# Nanobody design against an alphaproteobacterial toxin

The target was a toxin from Alphaproteobacteria, or possibly one domain of it. The binding site spanned helix, strand and loop residues, forming a hydrophobic patch bordered by charged side chains.

Target sequence: MAEYRLSERTRADLIDIYDFTESRFGKYQAEAYYAGLIRSFGLLADFPLIGQQVDELAAGYRRFRFQSHLIFYTVQPDHVEIRAILHGAQDIRPQLFD

Starting nanobody (VHH) sequence: QVQLVESGGRLVQTGGSLRLSCAASGDTSYIDLMGWFRQAPGKEREFVAAIRLDDGTTYYADSVAGRFTISRDNAKNTVALQMNSLKPEDTAIYYCAAQTVDYGGNRRKYWGQGTQVTVSS

The two are predicted to dock like this:
Amino acid sequence: MAEYRLSERTRADLIDIYDFTESRFGKYQAEAYYAGLIRSFGLLADFPLIGQQVDELAAGYRRFRFQSHLIFYTVQPDHVEIRAILHGAQDIRPQLFD
Amino acid sequence: QVQLVESGGRLVQTGGSLRLSCAASGDTSYIDLMGWFRQAPGKEREFVAAIRLDDGTTYYADSVAGRFTISRDNAKNTVALQMNSLKPEDTAIYYCAAQTVDYGGNRRKYWGQGTQVTVSS
């Protein structure tokens, strides 16, 4: 059964992304971008292997791009776990996943 | 209940461009997502690009971002993949894929038979 779950880190990332987008571009843009992220989680649940393996960053992690952000997730027996959402322009290092 | 027919695969030179097309027929009213996957010899099938048919949201694999563009024609239930700056690594069989969601929330995935793209050096 294809389901997704959000880690506590991901919940915090979503809040930060929403607040940043709203402050810079307004409420409509923030809501649209948030909805796009949520739909991406559904896509990952339906196609768990769609993201690129990034074991060099963290064992078992996969990465999938939505616009300016990279969604990091792991595949579990009955769901995908969304682990973090990071901006694609930042310096992404293994320590970010501790 | 959905048939997918790809077209446009052929031999092209490195740096060249190619446009693939995929037409959906049958019970197409439930299709919510169409896209492309590819499979090179000895490798697993990998994601290339997808587009949501309701709002036009696109997704791309990192390996093709900036070089490939997926687009749609909802009136014809057709998606296209414009491939620019082709590399030998893009050589693969390209499969069209579609996902349907019915009234009960049941998801089904459909695949085309594939079209061969070969990029020569």

All structures and binding outcomes here were predicted computationally, not measured. Numbering runs sequentially along each chain rather than following an antibody scheme.

At the start, the binder's Phe37, Phe47 and Tyr59 covered the target's Leu43, Phe47, Ile50 and Phe64. Binder Arg52, Asp54 and Asp55 in CDR2 met target Arg39, framework Asp62 paired with target Arg63 and Arg65, and CDR3 engaged target Asp46. Each variant was compared with its parent sequence, the best design up to that point.

## 1. L33M

L33M in the binder was predicted to weaken binding greatly. Leu33, in CDR1, had only grazed target Leu43 and Phe47, yet methionine left no reliable binding pose. Such light contacts did not explain so large a loss.

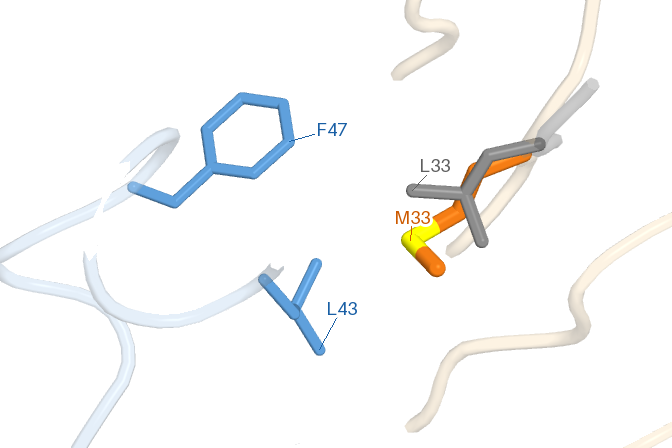
L33M beside target Leu43 and Phe47, with the old side chain in gray, the new one in orange and target residues in blue. Here and below, any dashes link polar atoms that lie close in one sampled model; some don't hold up in repeat predictions, and the text doesn't count them.

## 2. R52S

R52S seemed to hurt predicted binding. In CDR2, Arg52 had rested against target Arg39 and hydrogen-bonded to its backbone, despite their like charges. The serine variant could not be placed confidently, suggesting that these contacts outweighed the repulsion in this parent sequence.

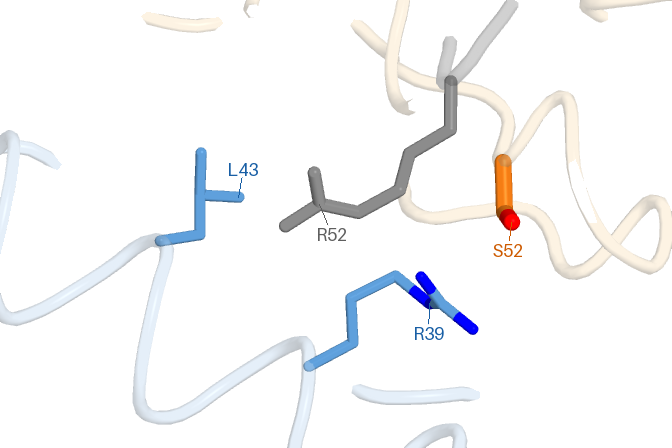
R52S with target Arg39 and Leu43.

## 3. Y103R

With Y103R, the binder was predicted to hold the target more firmly, and this became the parent sequence. Neither side chain at this CDR3 position made a consistent target contact, so the contacts left the gain unexplained.

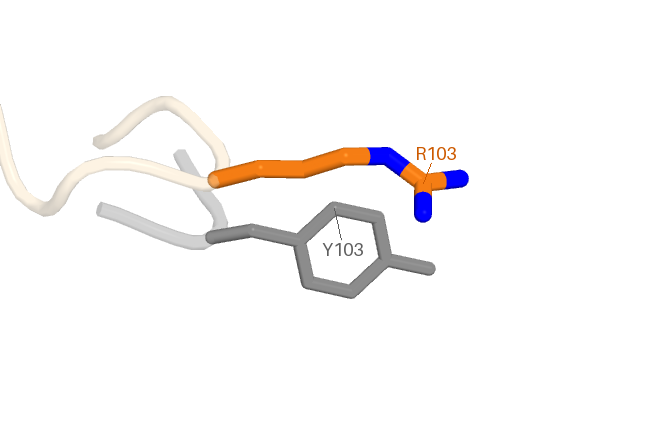
Y103R, with no target residue close enough to draw.

## 4. R52Y+D55Y+Q99D

Variant R52Y+D55Y+Q99D showed a large loss in computed affinity and had no dependable pose. It replaced two CDR2 partners of target Arg39, including the salt-bridging Asp55. It also put an acid where CDR3 Gln99 had hydrogen-bonded to target Asp46. Charge repulsion may have contributed, but the mutations' effects could not be separated.

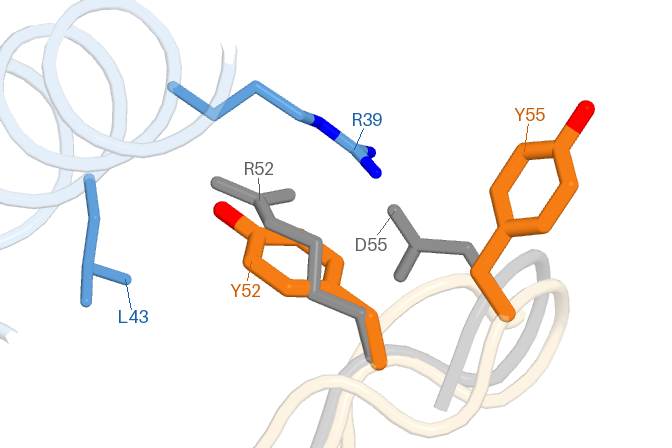
R52Y+D55Y laid onto the parent's pose, with target Arg39 and Leu43.

## 5. Y59W

The mutation Y59W brought a large improvement in predicted binding and was carried forward. Tyr59, in CDR2, had lain against target Leu43, Phe64 and Phe66. Tryptophan covered target Arg39, Ser40, Leu43 and Phe64 and hydrogen-bonded to Ser40. Its broad indole ring probably suited a hydrophobic surface with a polar edge. Binder Leu33 also settled against target Leu43, and binder Asp55 against target Arg39.

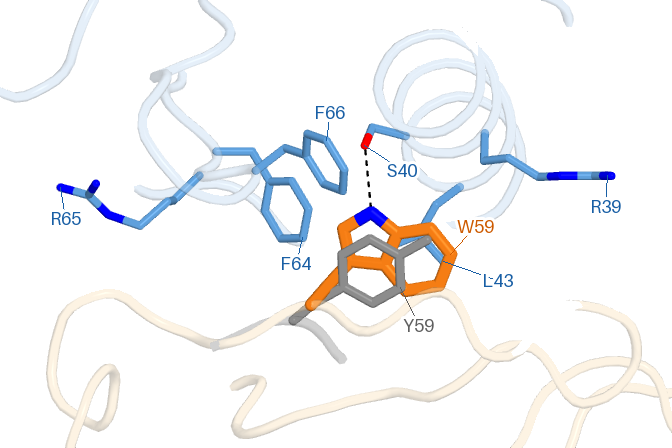
Y59W among target Arg39, Ser40, Leu43, Phe64 and Phe66.

## 6. G105H

G105H was predicted to be about on par with the parent sequence and was not kept. Gly105, in CDR3, had brushed target Met1, and histidine made fuller contact with it. Chain ends are often mobile, which may be why this added little.

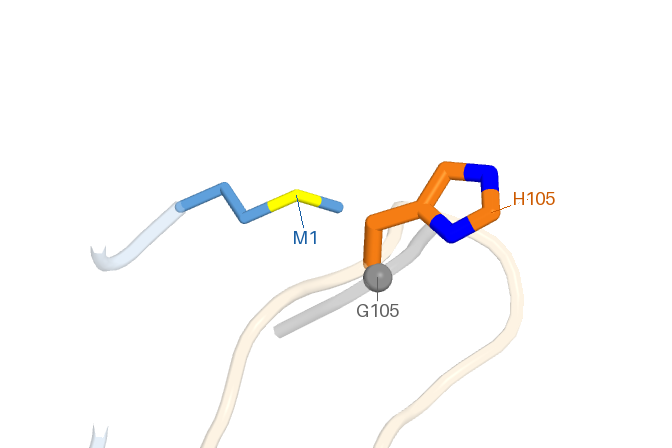
G105H beside target Met1.

## 7. R52S+T57M+W59R

R52S+T57M+W59R sharply weakened modelled binding, leaving no credible pose. These CDR2 mutations replaced Arg52, a partner of target Arg39, and Thr57, which had skimmed target Arg39 and Phe66. They also put a charge where Trp59 had covered target Leu43 and Phe64. Losing the ring was plausibly costly, though R52S had already been unfavorable alone.

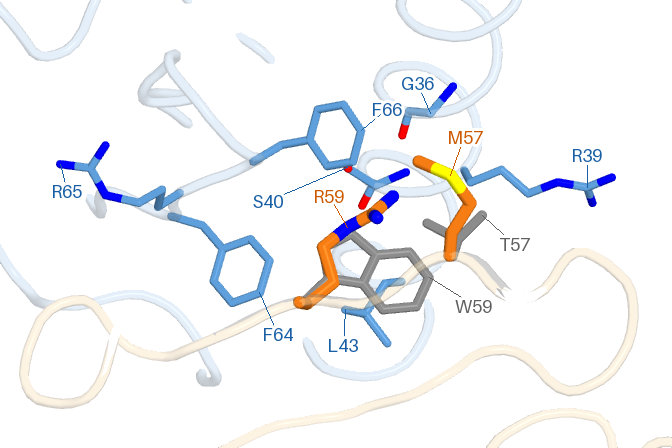
T57M+W59R laid onto the parent's pose, near target Arg39, Ser40, Leu43, Phe64 and Phe66.

## 8. T57S+W59Y+K109P

T57S+W59Y+K109P appeared to hurt predicted binding badly, and the binder's placement became uncertain. Besides trimming Thr57, it reversed the favorable tryptophan mutation. In CDR3, Lys109 had hydrogen-bonded to the backbone of target Asp46 and leaned on target Phe47. Proline has neither that reach nor a hydrogen-bond donor, so both loops may have suffered.

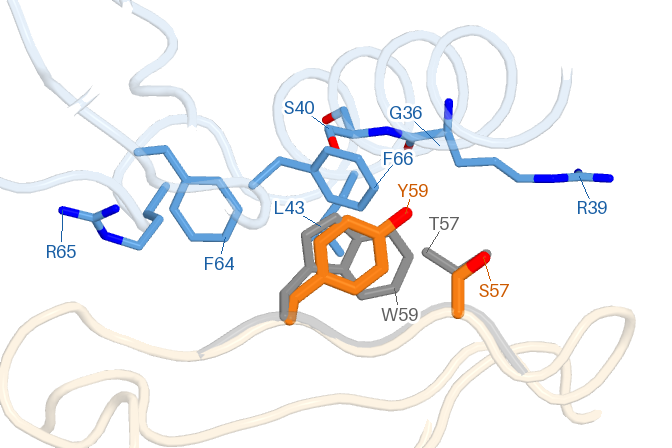
T57S+W59Y laid onto the parent's pose, near target Arg39, Ser40, Leu43, Phe64 and Phe66.

## 9. R52Q+D55N+T57K

With R52Q+D55N+T57K, the binder was expected to hold the target far less firmly, and no clear pose emerged. All three CDR2 positions had bordered target Arg39. Neutralizing the salt-bridging Asp55 while adding a lysine nearby may have made the loop a poorer host for that arginine.

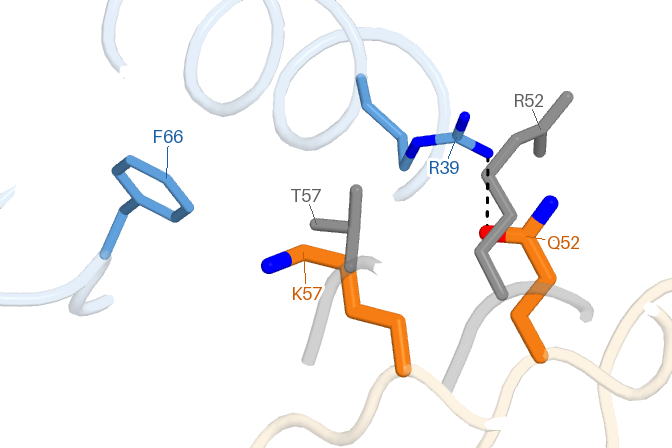
R52Q+T57K with target Arg39 and Phe66.

## 10. L33Y+R52N+G105A

Variant L33Y+R52N+G105A lost predicted affinity. Binder Tyr33 kept leucine's contact with target Leu43 but not with target Phe47. The shorter Asn52 scarcely reached target Arg39, and Ala105 lacked glycine's faint contact with target Met1. The interface thinned at all three positions, so no single mutation could be blamed.

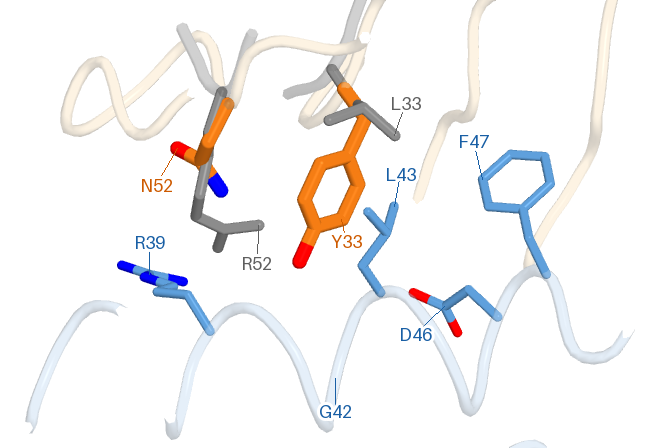
L33Y+R52N near target Arg39, Leu43 and Phe47.

## 11. L33G+D55E+R107P

The change L33G+D55E+R107P led to a steep decline in computed binding, with no trustworthy pose. Glycine removed the binder side chain lying against target Leu43 and Phe47, glutamate lengthened an acid paired with target Arg39, and proline eliminated a CDR3 salt bridge to target Asp46. Any of these could have contributed.

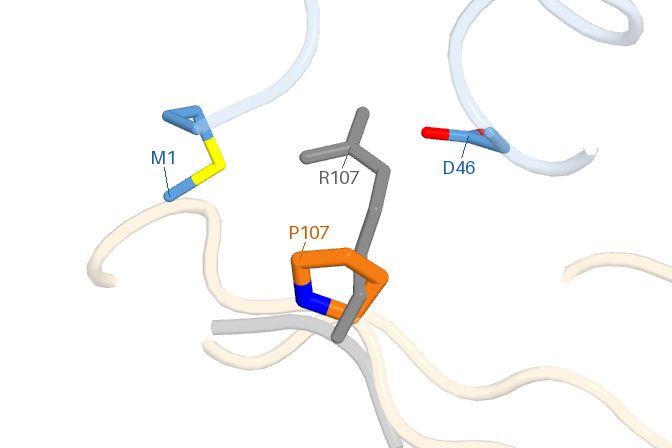
R107P laid onto the parent's pose, with target Met1 and Asp46.

## 12. Q99Y

Q99Y was predicted to give a much poorer binder than the parent sequence. Binder Gln99 had hydrogen-bonded to target Asp46, whereas the tyrosine variant could not be positioned reliably. A rigid aromatic ring may have been too bulky here.

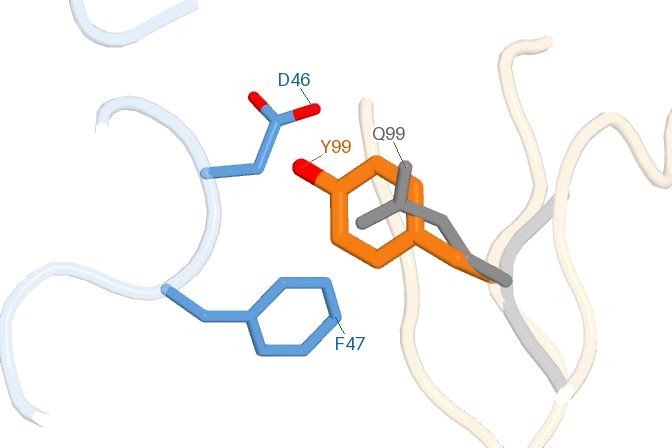
Q99Y beside target Asp46 and Phe47.

## 13. Q99L

Q99L in the binder greatly strengthened predicted binding and entered the parent sequence. Leucine gave up the hydrogen bond to target Asp46 and nestled against that residue instead, suggesting that fit mattered more here than polarity. Binder Arg52 regained a hydrogen bond to the backbone of target Arg39, although packing was lost between binder Leu33 and target Phe47, and between binder Asp55 and target Arg39.

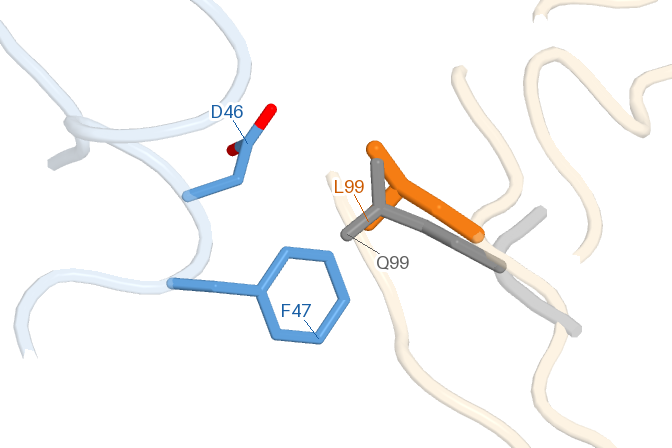
Q99L beside target Asp46 and Phe47.

## 14. W59Q

W59Q seemed to damage modelled binding severely, leaving the pose unresolved. Glutamine could in principle hydrogen-bond to target Ser40, as Trp59 had, but it lacks the ring that covered target Leu43 and Phe64. A polar group alone was apparently insufficient.

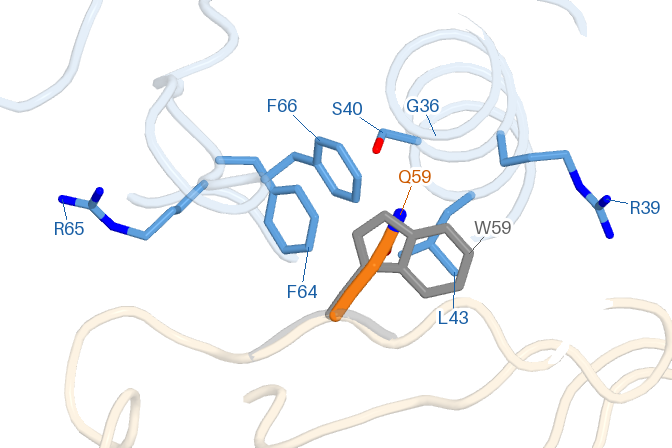
W59Q laid onto the parent's pose, near target Arg39, Ser40, Leu43 and Phe64.

## 15. L99G

With L99G, the modelled binder held the target much less firmly. Glycine lost leucine's contact with target Asp46, although binder Arg107 gained packing there. In CDR2, Arg52's hydrogen bond and Asp54's salt bridge to target Arg39 also disappeared. Leu99 may therefore have helped seat the wider interface.

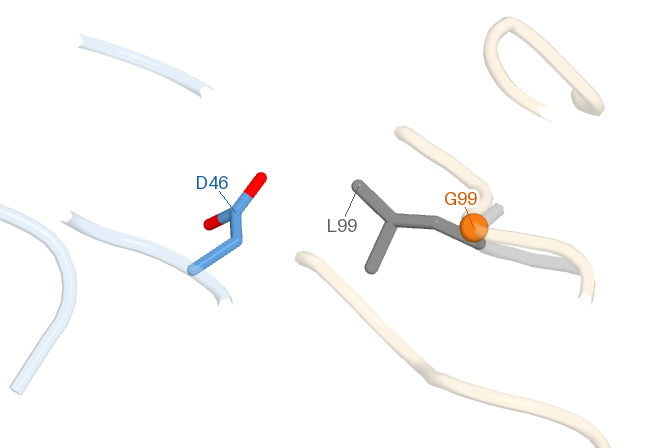
L99G beside target Asp46.

## 16. L99R

Variant L99R showed a large drop in predicted affinity. Where leucine had simply rested on target Asp46, arginine formed a salt bridge and also reached target Phe47. That phenylalanine gained binder Leu33 as a partner but lost binder Phe37, and the bonds from binder Arg52 and Asp54 to target Arg39 again disappeared. The new charge pair apparently could not offset the disturbance.

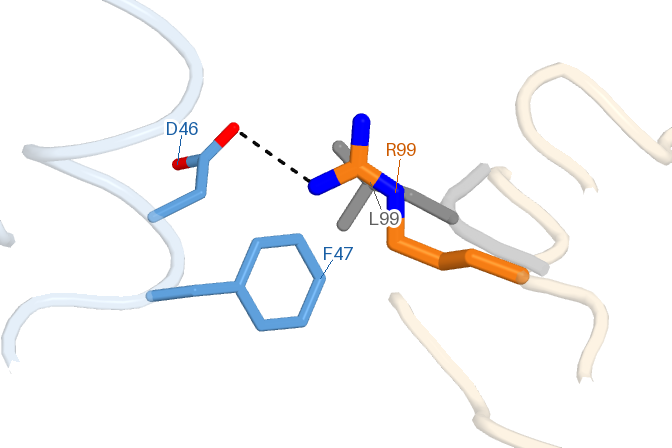
L99R beside target Asp46 and Phe47.

## 17. W59L

The mutation W59L caused a large decline in expected binding. Of tryptophan's partners, leucine retained only target Phe64. The pose shifted, bringing binder Ala97 and Trp111 onto target Phe47 and binder Arg107 against target Asp46, while breaking the salt bridge from binder Asp62 to target Arg65. Hydrophobicity without the indole's breadth and hydrogen bond seemed inadequate.

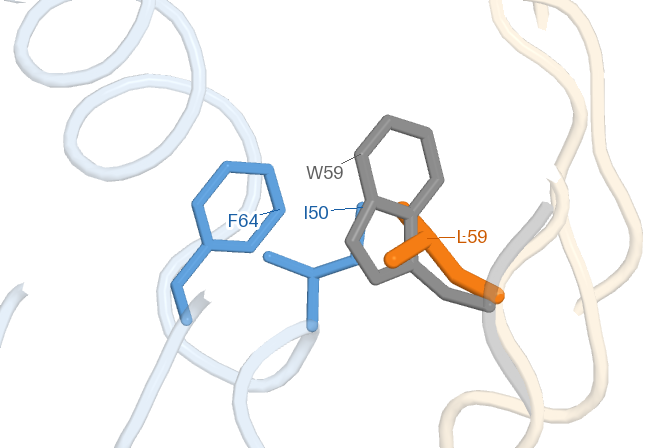
W59L with the old binder laid onto the new pose, near target Ile50 and Phe64.

## 18. D55N

D55N was computed to give a poorer binder than the parent sequence. Asparagine still touched target Arg39 but could not make aspartate's salt bridge. Because the two side chains are similar in shape, the negative charge was probably what mattered.

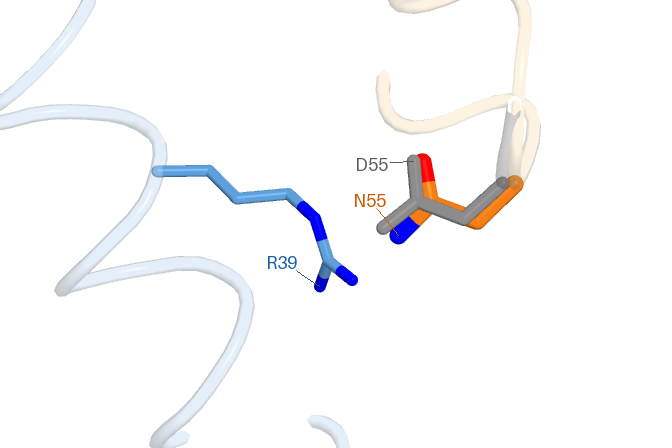
D55N beside target Arg39.

## 19. R52G+L53W+T57Y

R52G+L53W+T57Y strengthened predicted binding and was kept. Where Thr57 had made only glancing contacts, Tyr57 lay across target Ala35, Gly36, Arg39 and Phe66 and hydrogen-bonded to the backbone of target Ala32. Gly52 gave up a hydrogen bond to target Arg39 but removed the like charge beside it. Trp53 just reached that arginine, whereas Leu53 had had no regular partner.

Target Arg39 also gained a salt bridge and a backbone hydrogen bond from binder Asp32, plus packing from binder Asp55, while losing its bridge to binder Asp54. Removing Arg52 may have made room for this arrangement, but no mutation in the set was tested alone.

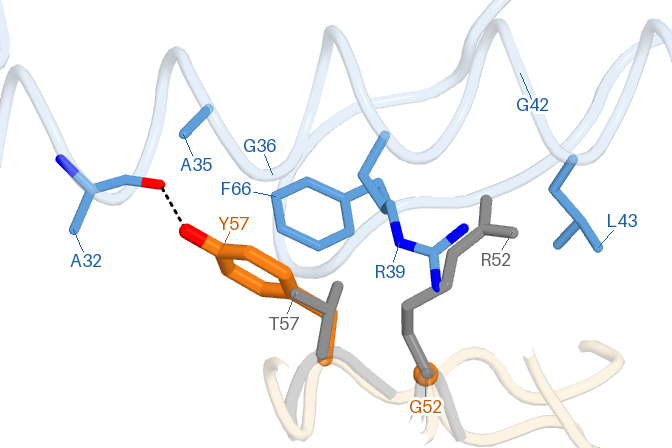
R52G+T57Y near target Ala32, Ala35, Gly36, Arg39 and Phe66.

## Final design

Variant 19 was the best overall, with far better predicted binding than the starting design. It carried R52G+L53W+T57Y+Y59W+Q99L+Y103R, and its interface was modelled with confidence.

Final sequence: QVQLVESGGRLVQTGGSLRLSCAASGDTSYIDLMGWFRQAPGKEREFVAAIGWDDGYTWYADSVAGRFTISRDNAKNTVALQMNSLKPEDTAIYYCAALTVDRGGNRRKYWGQGTQVTVSS

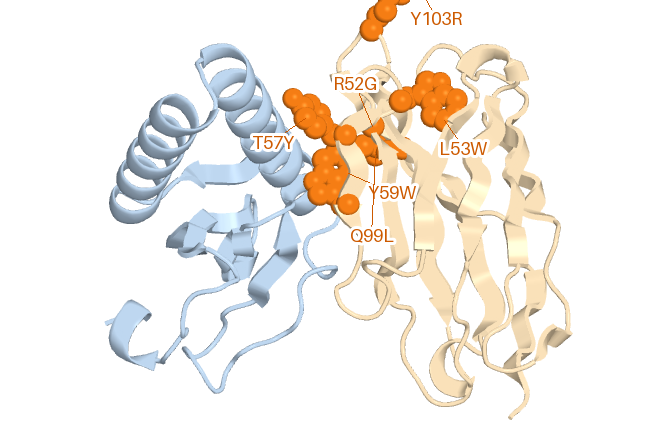
The final complex, with the target in pale blue, the binder in pale orange and side chains differing from the start as orange spheres.

## What the predictions favored

The clearest preferences were at binder positions 59 and 99. Position 59 favored tryptophan, which both covered target Leu43, Phe64 and Phe66 and hydrogen-bonded to target Ser40. Position 99 favored a medium-sized nonpolar side chain, leucine, even beside the acidic target Asp46. Binder Leu33, Phe37, Phe47 and Trp111 completed the hydrophobic face.

Around that face, the favored design met target Arg39 with Asp32 and Asp55, target Arg63 and Arg65 with Asp62, and target Asp46 with Arg107 and Lys109. Binder Tyr57 extended the interface along the target helix, though it was assessed only alongside Gly52 and Trp53. Binder Arg103 was favored without an evident contact.

The predictions argued against smaller side chains at binder position 59, glycine, tyrosine or arginine at 99, methionine at 33, and neutralizing Asp55. Replacing binder Arg52 was favored only when accompanied by new contacts around target Arg39.